# Side-chain swaps in a minibinder against ribosomal protein bL12

A surface crowded with lysines poses an awkward chemical problem, because each one offers both a positive charge and a long hydrocarbon stem. At this site on the bL12 family ribosomal protein of Candidatus Hodgkinia cicadicola, an 86-residue minibinder had to accommodate several, mixed with aliphatic residues, asparagines and a glutamate.

Target sequence: MIIGLRVTELMELIKLLELTWNTDTKVQTDQNHHVDLVNNKRYNVRLISIGKNKINVIKEIKNLLNIGLKESKDFIEVLPKMIKEQIERHEADTIKKKFELLDATIEIL

Starting binder: SKRELKAIKKYFKAFLRNYIRFQRKQGEDTQELEDYVYLLDDDTFDDIQNILNMVDSVLDEIPPEDTTYKAILKALKRYAKALAAA

A model of the two together, with the target as the first chain:
Amino acid sequence: MIIGLRVTELMELIKLLELTWNTDTKVQTDQNHHVDLVNNKRYNVRLISIGKNKINVIKEIKNLLNIGLKESKDFIEVLPKMIKEQIERHEADTIKKKFELLDATIEIL
Amino acid sequence: SKRELKAIKKYFKAFLRNYIRFQRKQGEDTQELEDYVYLLDDDTFDDIQNILNMVDSVLDEIPPEDTTYKAILKALKRYAKALAAA
Repeated sequence: MIIGLRVTELMELIKLLELTWNTDTKVQTDQNHHVDLVNNKRYNVRLISIGKNKINVIKEIKNLLNIGLKESKDFIEVLPKMIKEQIERHEADTIKKKFELLDATIEIL
Repeated sequence: SKRELKAIKKYFKAFLRNYIRFQRKQGEDTQELEDYVYLLDDDTFDDIQNILNMVDSVLDEIPPEDTTYKAILKALKRYAKALAAA
């Protein structure tokens, strides 16, 4: 029997997921139920511009690509550029929200 | 002004170099702090708001127990904000 996660811990994790979803997905879940009927499309994410908050976009690139801070600065000097490829829609949307909070522009392809 | 911006960058670099020295004595990895010094030398960060954003980024990375270093950097931030408002 696998003992890495107790039932109570699993229930707590589910509760946390439901709480985070209720603020964003309450309406969208009802409208997007047909997603299961659509193909399992993969998406690419392209960073178009960084906006005025340069250091925080650089830090987000560092964390996303798991590279150094200097390398991340060099990365954003050559935009537009692909930052993730062949990912699921919810991951792409999460990335887009993070960067748009920093006043950056993201394109999902 | 340009002179005041230059002074803020000078003080911030001096802080970073001092904190790097402290962290090396503690056996900590200092590469990211060194990268901040590199970024400060770049013309991309020659405006006060980007410098303030960088100060905030470094503040967030200083552990809460390093209270003296957090206090010094917070003082630098207050100084830089006052100059930005003038």

All structures and effects on binding here are a prediction model's presumably reasonable guesses, and none was measured. Each variant was made from the best design up to that point, called the working design. Swapped residues belong to the binder, and the partners they touched belong to the target.

## Phe45→Tyr, Asn50→Tyr and Ser57→Glu

Loop residue Phe45 lay against target Lys54, Ile55 and Ile58. In helix 3, Asn50 touched Lys54 and Ser57 grazed Lys59. Predicted recognition was far poorer than in the starting design. No reliable pose emerged, so contacts could not identify a culprit.

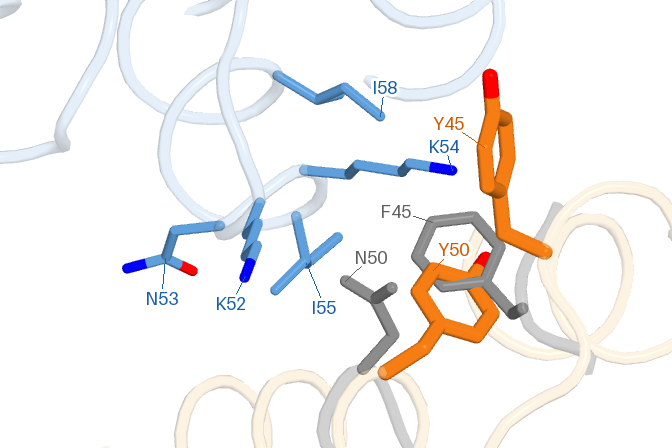
Phe45→Tyr and Asn50→Tyr are laid onto the earlier pose, old side chains gray and new ones orange, with target Lys52, Asn53, Lys54, Ile55 and Ile58 in blue. In every panel, a dashed line is a polar contact in that particular model; a bond that most other predictions lack is treated as absent in the text.

## Leu39→Phe, Thr44→Lys and Asn53→Gln

Leu39 in helix 2 touched target Leu69 and Lys73, and loop residue Thr44 skimmed Lys54, Lys73 and Glu77. Binder Asn53 in helix 3 hydrogen-bonded to the target's own Asn53. This variant was predicted to bind far better and became the working design.

In a shifted pose, Phe39 also reached Ile55 and Lys70. Lys44 formed a salt bridge with Glu77 and bonded through its backbone to Lys54, while Gln53 added hydrogen bonds to the backbone of Ile55 and Asn56. Longer reach plausibly helped, though no single swap could take the credit.

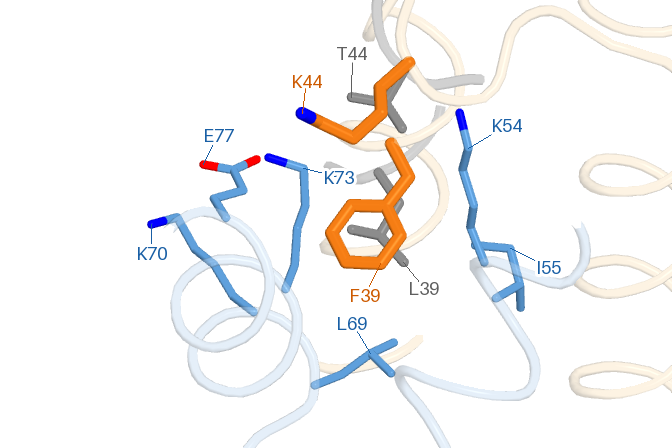
Leu39→Phe and Thr44→Lys are shown with target Lys54, Ile55, Leu69, Lys70, Lys73 and Glu77.

## Phe45→Glu

The Phe45 ring now rested among target Lys54, Ile55, Ile58 and Lys73. Against the working design, the computed outcome was a large loss. The pose moved, and Glu45 paired with both lysines but left the isoleucines and sat near the like charge of Glu77. Salt bridges apparently could not replace nonpolar packing.

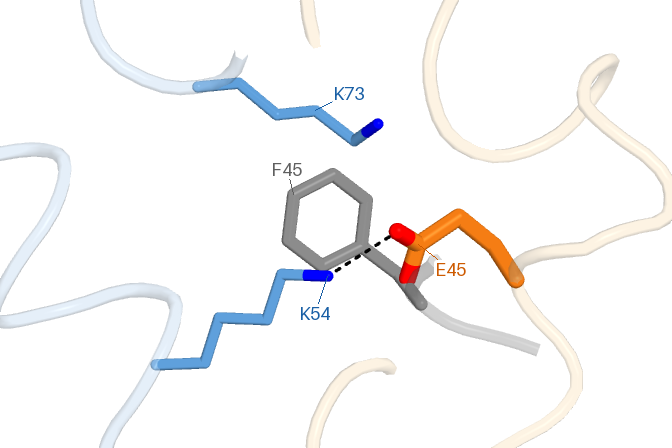
Phe45→Glu is shown with target Lys54 and Lys73, the old binder laid onto the new pose.

## Glu32→Gln, Tyr36→Phe and Phe39→Gln

All three helix 2 residues touched target Leu69. Glu32 also paired with Lys62, and Phe39 met Ile55, Lys70 and Lys73. The model estimated that these swaps greatly diminished binding, and it found no convincing pose. Removing a charge while making a hydrophobic contact polar may have been too much.

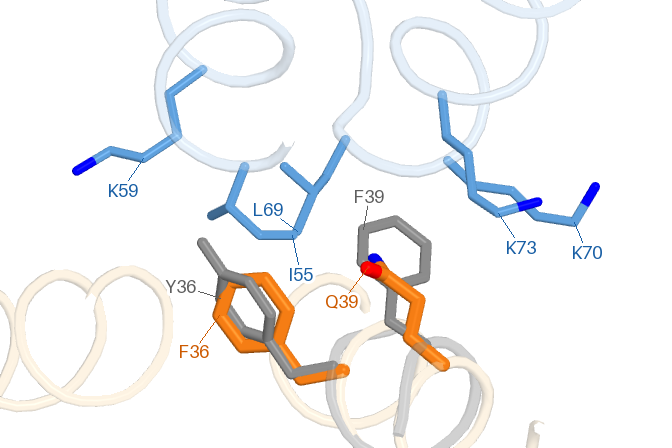
Phe39→Gln and Tyr36→Phe are laid onto the earlier pose beside target Ile55, Lys59, Leu69, Lys70 and Lys73.

## Met54→Leu

Met54 in helix 3 leaned on target Ile55. With leucine, modelled recognition was far poorer than in the working design. Leu54 still touched Ile55, although binder Asp35 lost its hydrogen bond to the target's Lys70 backbone. A branched chain may fit less easily than flexible methionine, but the contacts hardly explain so large a drop.

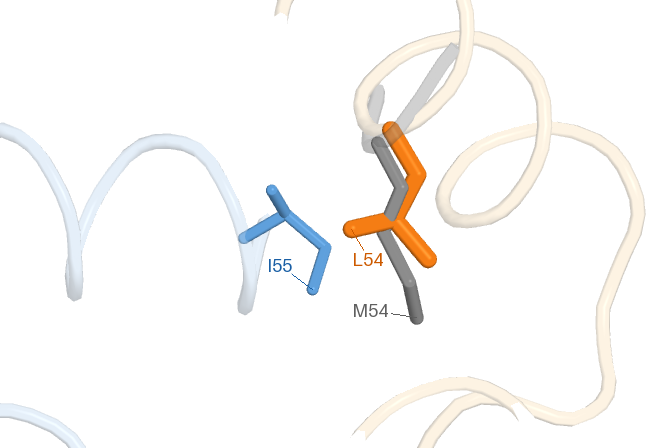
Met54→Leu is shown beside target Ile55.

## Glu32→Asp, Asp35→Asn and Gln53→Leu

Glu32 paired with target Lys62, Asp35 in helix 2 bonded to the Lys70 backbone, and Gln53 bonded to Asn53, Ile55 and Asn56. The variant was expected to bind far worse, and it could not be placed with confidence. Leucine's side chain cannot make glutamine's hydrogen bonds, which is one possible cause among three.

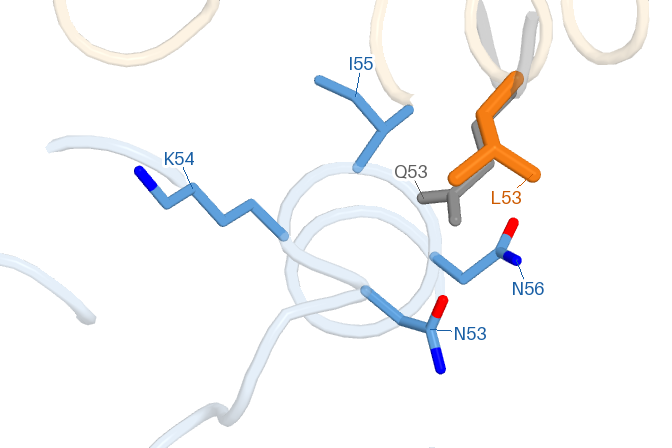
Gln53→Leu is shown with target Asn53, Lys54, Ile55 and Asn56.

## Phe39→Ile, Phe45→Met and Asn50→Leu

Both rings touched target Ile55 and Lys73, among others, while Asn50 hydrogen-bonded to the backbone of Lys52, Lys54 and Ile55. The predicted outcome was a loss relative to the working design. As the pose shifted, Ile39 kept only Leu69 and Lys73, Met45 merely brushed Ile55, and Leu50 touched Lys54 without those bonds. Thinner packing and fewer hydrogen bonds may both have contributed.

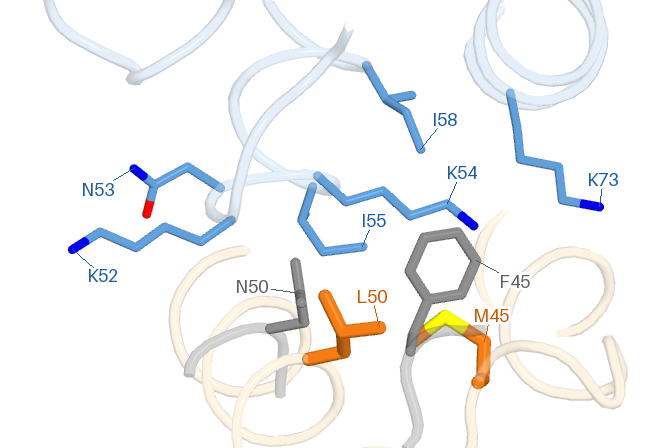
Asn50→Leu and Phe45→Met are shown with target Lys52, Asn53, Lys54, Ile55, Ile58 and Lys73.

## Lys44→Glu, Met54→Ile and Ser57→Ala

Lys44 engaged target Glu77 and Lys54, Met54 touched Ile55, and Ser57 hydrogen-bonded to Lys59. By the model's estimate, binding fell sharply. Glu44 put a negative charge beside Glu77, Ile54 retained Ile55, and Ala57 touched Lys59 without bonding. Repulsion is a plausible cause, as is losing methionine again.

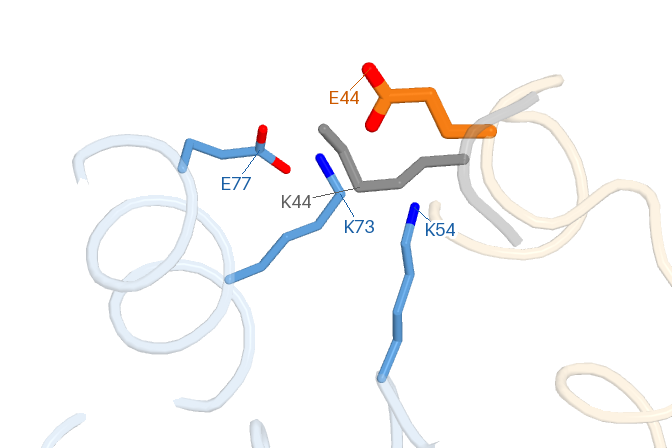
Lys44→Glu is shown with target Lys54, Lys73 and Glu77.

## Gln53→Thr

Binder Gln53 hydrogen-bonded to target Asn53 and the backbone of Ile55 and Asn56. In the threonine variant, predicted recognition was poorer than in the working design. Thr53 kept only a packing contact with Ile55. Although polar, it was probably too short to reach glutamine's bonding partners.

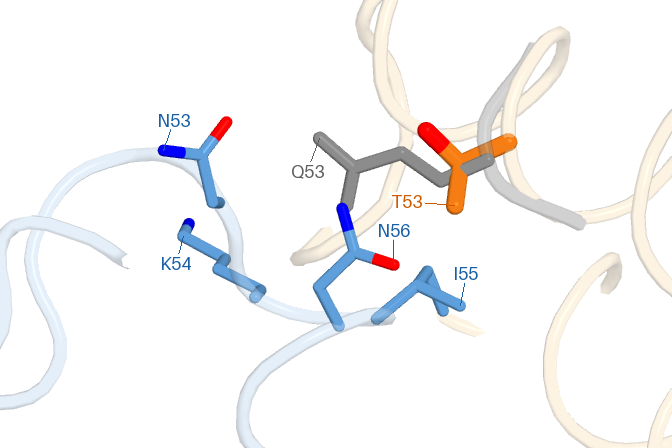
Gln53→Thr is shown with target Asn53, Lys54, Ile55 and Asn56.

## Phe45→Asp

Phe45 covered target Ile55 and Ile58 between Lys54 and Lys73. This variant was computed to bind far worse. Asp45 made only a salt bridge to Lys54, the pose moved, and binder Phe39 came off Ile55. As with glutamate, a carboxylate seemed a poor cover for hydrophobic surface.

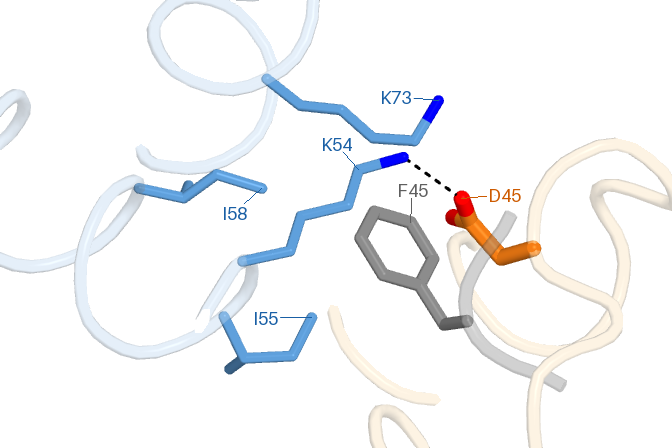
Phe45→Asp is shown with target Lys54, Ile55, Ile58 and Lys73.

## Phe45→Tyr

Phe45 met the same target lysines and isoleucines with a purely hydrocarbon ring. The predicted outcome was a gain, and tyrosine entered the working design. Tyr45 gave up Ile55 but kept Lys54, Ile58 and Lys73, and hydrogen-bonded to Glu77. The likely advantage was adding a polar partner while preserving aromatic packing.

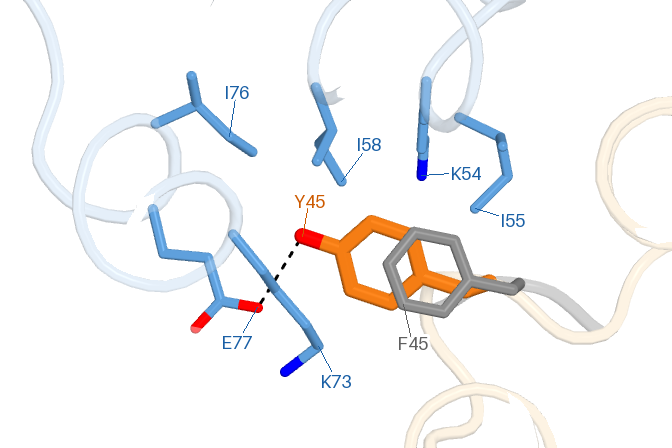
Phe45→Tyr is shown with target Lys54, Ile55, Ile58, Lys73, Ile76 and Glu77.

## Glu32→Ile, Phe39→Ile and Asn50→Leu

Glu32 paired with target Lys62, Phe39 spanned Ile55, Ile58, Leu69, Lys70 and Lys73, and Asn50 held the backbone around Lys54. The model estimated that binding was about unchanged, and the working design stayed.

Ile32 touched Leu69, Ile39 touched Leu69 and Lys73, and Leu50 touched Lys54. New hydrogen bonds from binder Asp35 to the Leu69 backbone and from binder Tyr38 to Asp74 may have offset the lost contacts. Both also appeared in the earlier Met45 variant, however, so they cannot be the whole explanation.

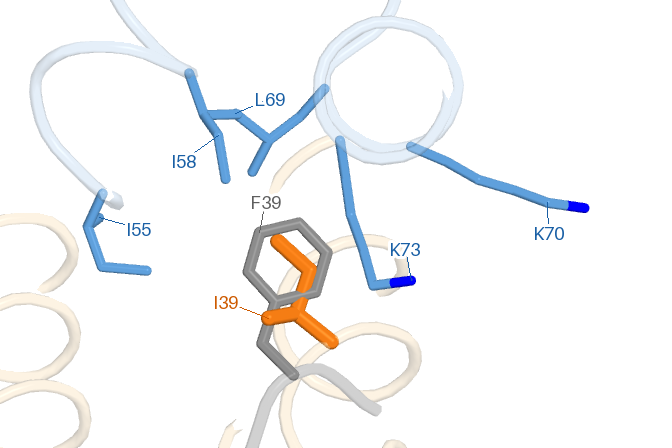
Phe39→Ile is shown with target Ile55, Ile58, Leu69, Lys70 and Lys73.

## Phe39→Val, Gln49→Asn and Asn50→Leu

Phe39 bridged target Ile55 and Leu69, Asn50 bonded to the target backbone, and Gln49 in helix 3 had no lasting partner. Modelled recognition was poorer than in the working design. Val39 reached only Lys73, Asn49 found no partner either, and Leu50 lacked the backbone bonds. Unlike isoleucine, valine missed Leu69 and may have been too small, though its effect was not isolated.

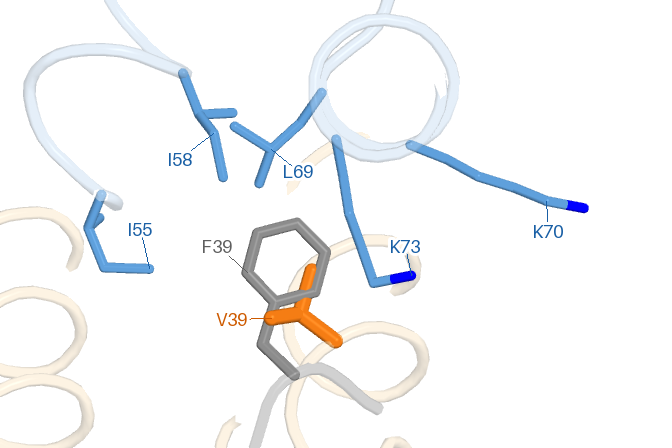
Phe39→Val is shown with target Ile55, Ile58, Leu69, Lys70 and Lys73.

## Asp35→Ser, Tyr45→Phe and Gln53→Tyr

Each old residue hydrogen-bonded to the target: Asp35 to Lys70, Tyr45 to Glu77, and Gln53 to Asn53, Ile55 and Asn56. The variant was predicted to bind far worse. Ser35 touched Leu69, Phe45 resumed its earlier packing, and Tyr53 lay against Asn53 and Ile55. All those bonds were gone, and packing alone apparently could not compensate.

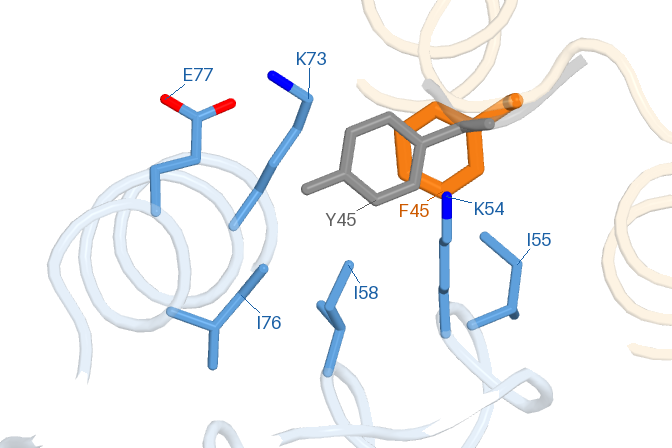
Tyr45→Phe is shown with target Lys54, Ile55, Ile58, Lys73, Ile76 and Glu77.

## Gln49→Ile

Gln49 made no persistent contact with the target. The computed outcome was a gain over the working design, and the swap was carried forward. Ile49 only grazed target Lys52 and Asn53, so the contacts do not explain the improvement.

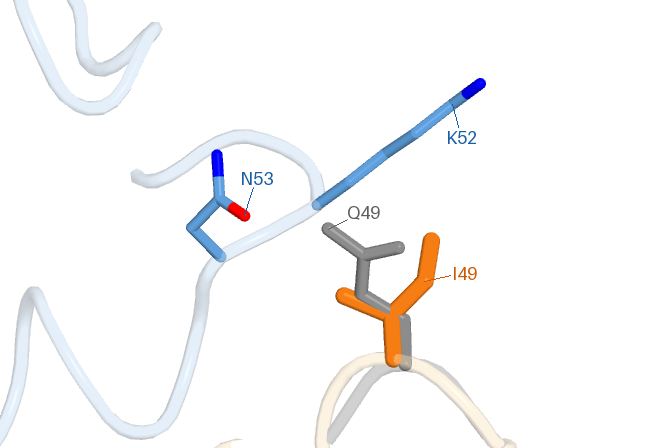
Gln49→Ile is shown with target Lys52 and Asn53.

## Tyr45→Pro

Tyr45 sat against target Lys54, Ile58 and Lys73 and bonded to Glu77. The model estimated that proline greatly weakened binding. Pro45 held no stable contact, and neighboring binder Lys44 lost its backbone bond to Lys54. Besides removing the ring, proline may have distorted the loop.

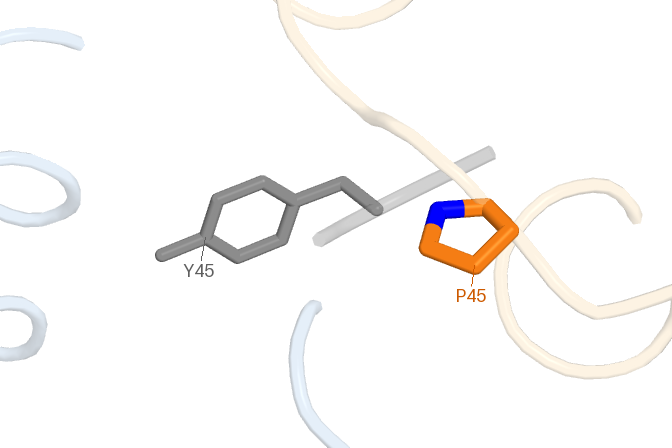
Tyr45→Pro is shown with the old binder laid onto the new pose and no target residue near enough to draw.

## Asn50→Tyr

Asn50 hydrogen-bonded to the backbone of target Lys52, Lys54 and Ile55. Predicted recognition was far poorer than in the working design. Tyr50 still touched Lys54 and Ile55 but made none of those bonds. Since leucine had been tolerated here in one combination, the ring's bulk probably mattered too. This swap may also have hurt the first variant.

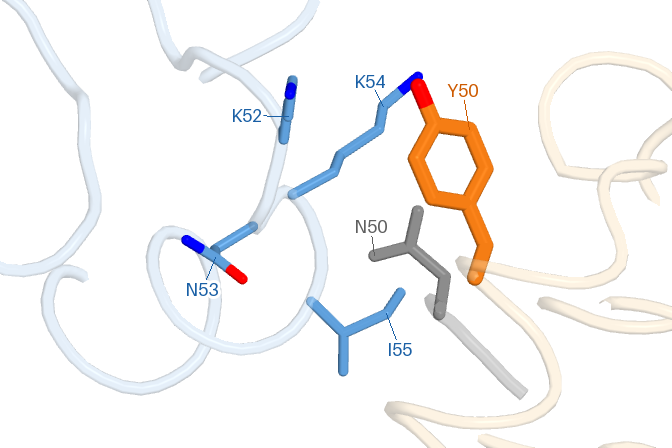
Asn50→Tyr is shown with target Lys52, Asn53, Lys54 and Ile55.

## Asp42→Ser

Loop residue Asp42 formed a salt bridge with target Lys73, close to the like charge of Glu77. The serine variant was expected to bind far worse. Ser42 had no lasting contact, and binder Tyr45 lost its hold on Glu77. The bridge seemingly outweighed any repulsion and may have helped position the loop.

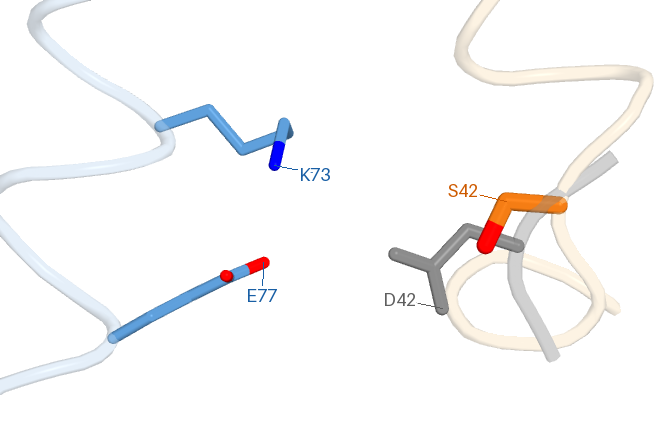
Asp42→Ser is shown with target Lys73 and Glu77.

## Glu32→Asp, Ile49→Gln and Ser57→Ala

Glu32 paired with target Lys62, Ile49 skimmed Lys52 and Asn53, and Ser57 bonded to Lys59. The modelled outcome was a loss against the working design. Asp32 and Ala57 still touched Leu69 and Lys59, respectively, but lost their polar links, and Gln49 had no steady partner. Undoing the earlier gain at position 49 could account for some or all of the decline.

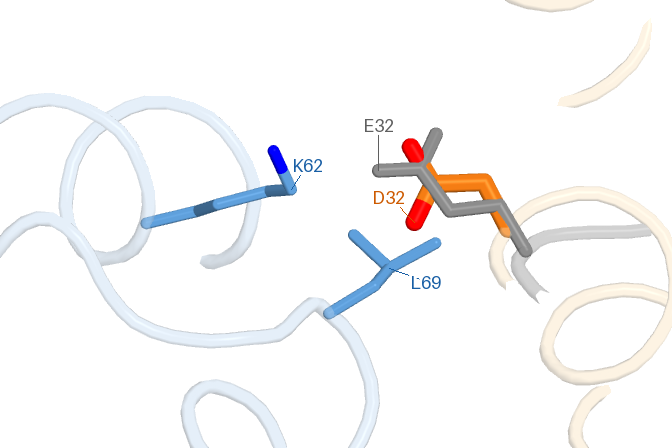
Glu32→Asp is shown with target Lys62 and Leu69.

## The final design and what the target favors

The best design carried Leu39→Phe, Thr44→Lys, Phe45→Tyr, Gln49→Ile and Asn53→Gln. It was predicted to bind far better than the start, with a confidently modelled interface.

Final binder: SKRELKAIKKYFKAFLRNYIRFQRKQGEDTQELEDYVYFLDDDKYDDIINILQMVDSVLDEIPPEDTTYKAILKALKRYAKALAAA

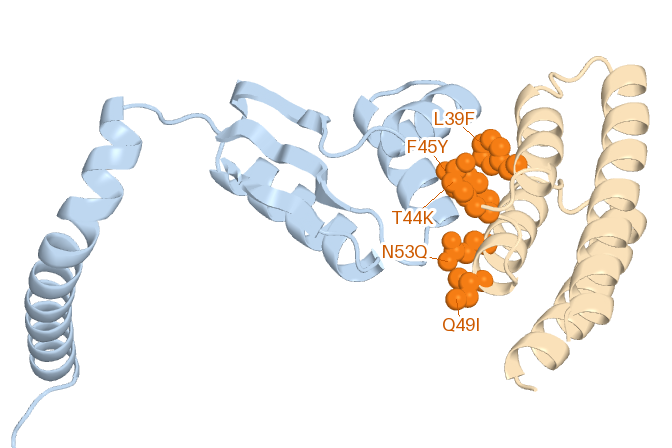
The final complex has the target in pale blue and the binder in pale orange, with side chains that differ from the start as orange spheres.

The predictions favored aromatic cover over the target's aliphatic residues and lysine stems. Binder position 45 did best with tyrosine, which also reached target Glu77, and very poorly with acids or proline. Position 39 suited a sizeable hydrophobe, with phenylalanine retained and isoleucine tolerated in one combination. Methionine was strongly preferred to leucine at 54, and isoleucine beat glutamine at 49, both for unclear reasons.

Around that core, the predictions favored polar side chains of suitable length and charge: glutamine at binder position 53 and asparagine at 50 for the target backbone, and aspartate at 42 for target Lys73. Binder Glu32, Asp35, Lys44 and Ser57 supplied further polar contacts but were tested only in combinations. The swaps to avoid, on these predictions, were those that shortened 53, put a bulky ring at 50, removed the charge at 42, or traded the ring at 45 for a salt bridge.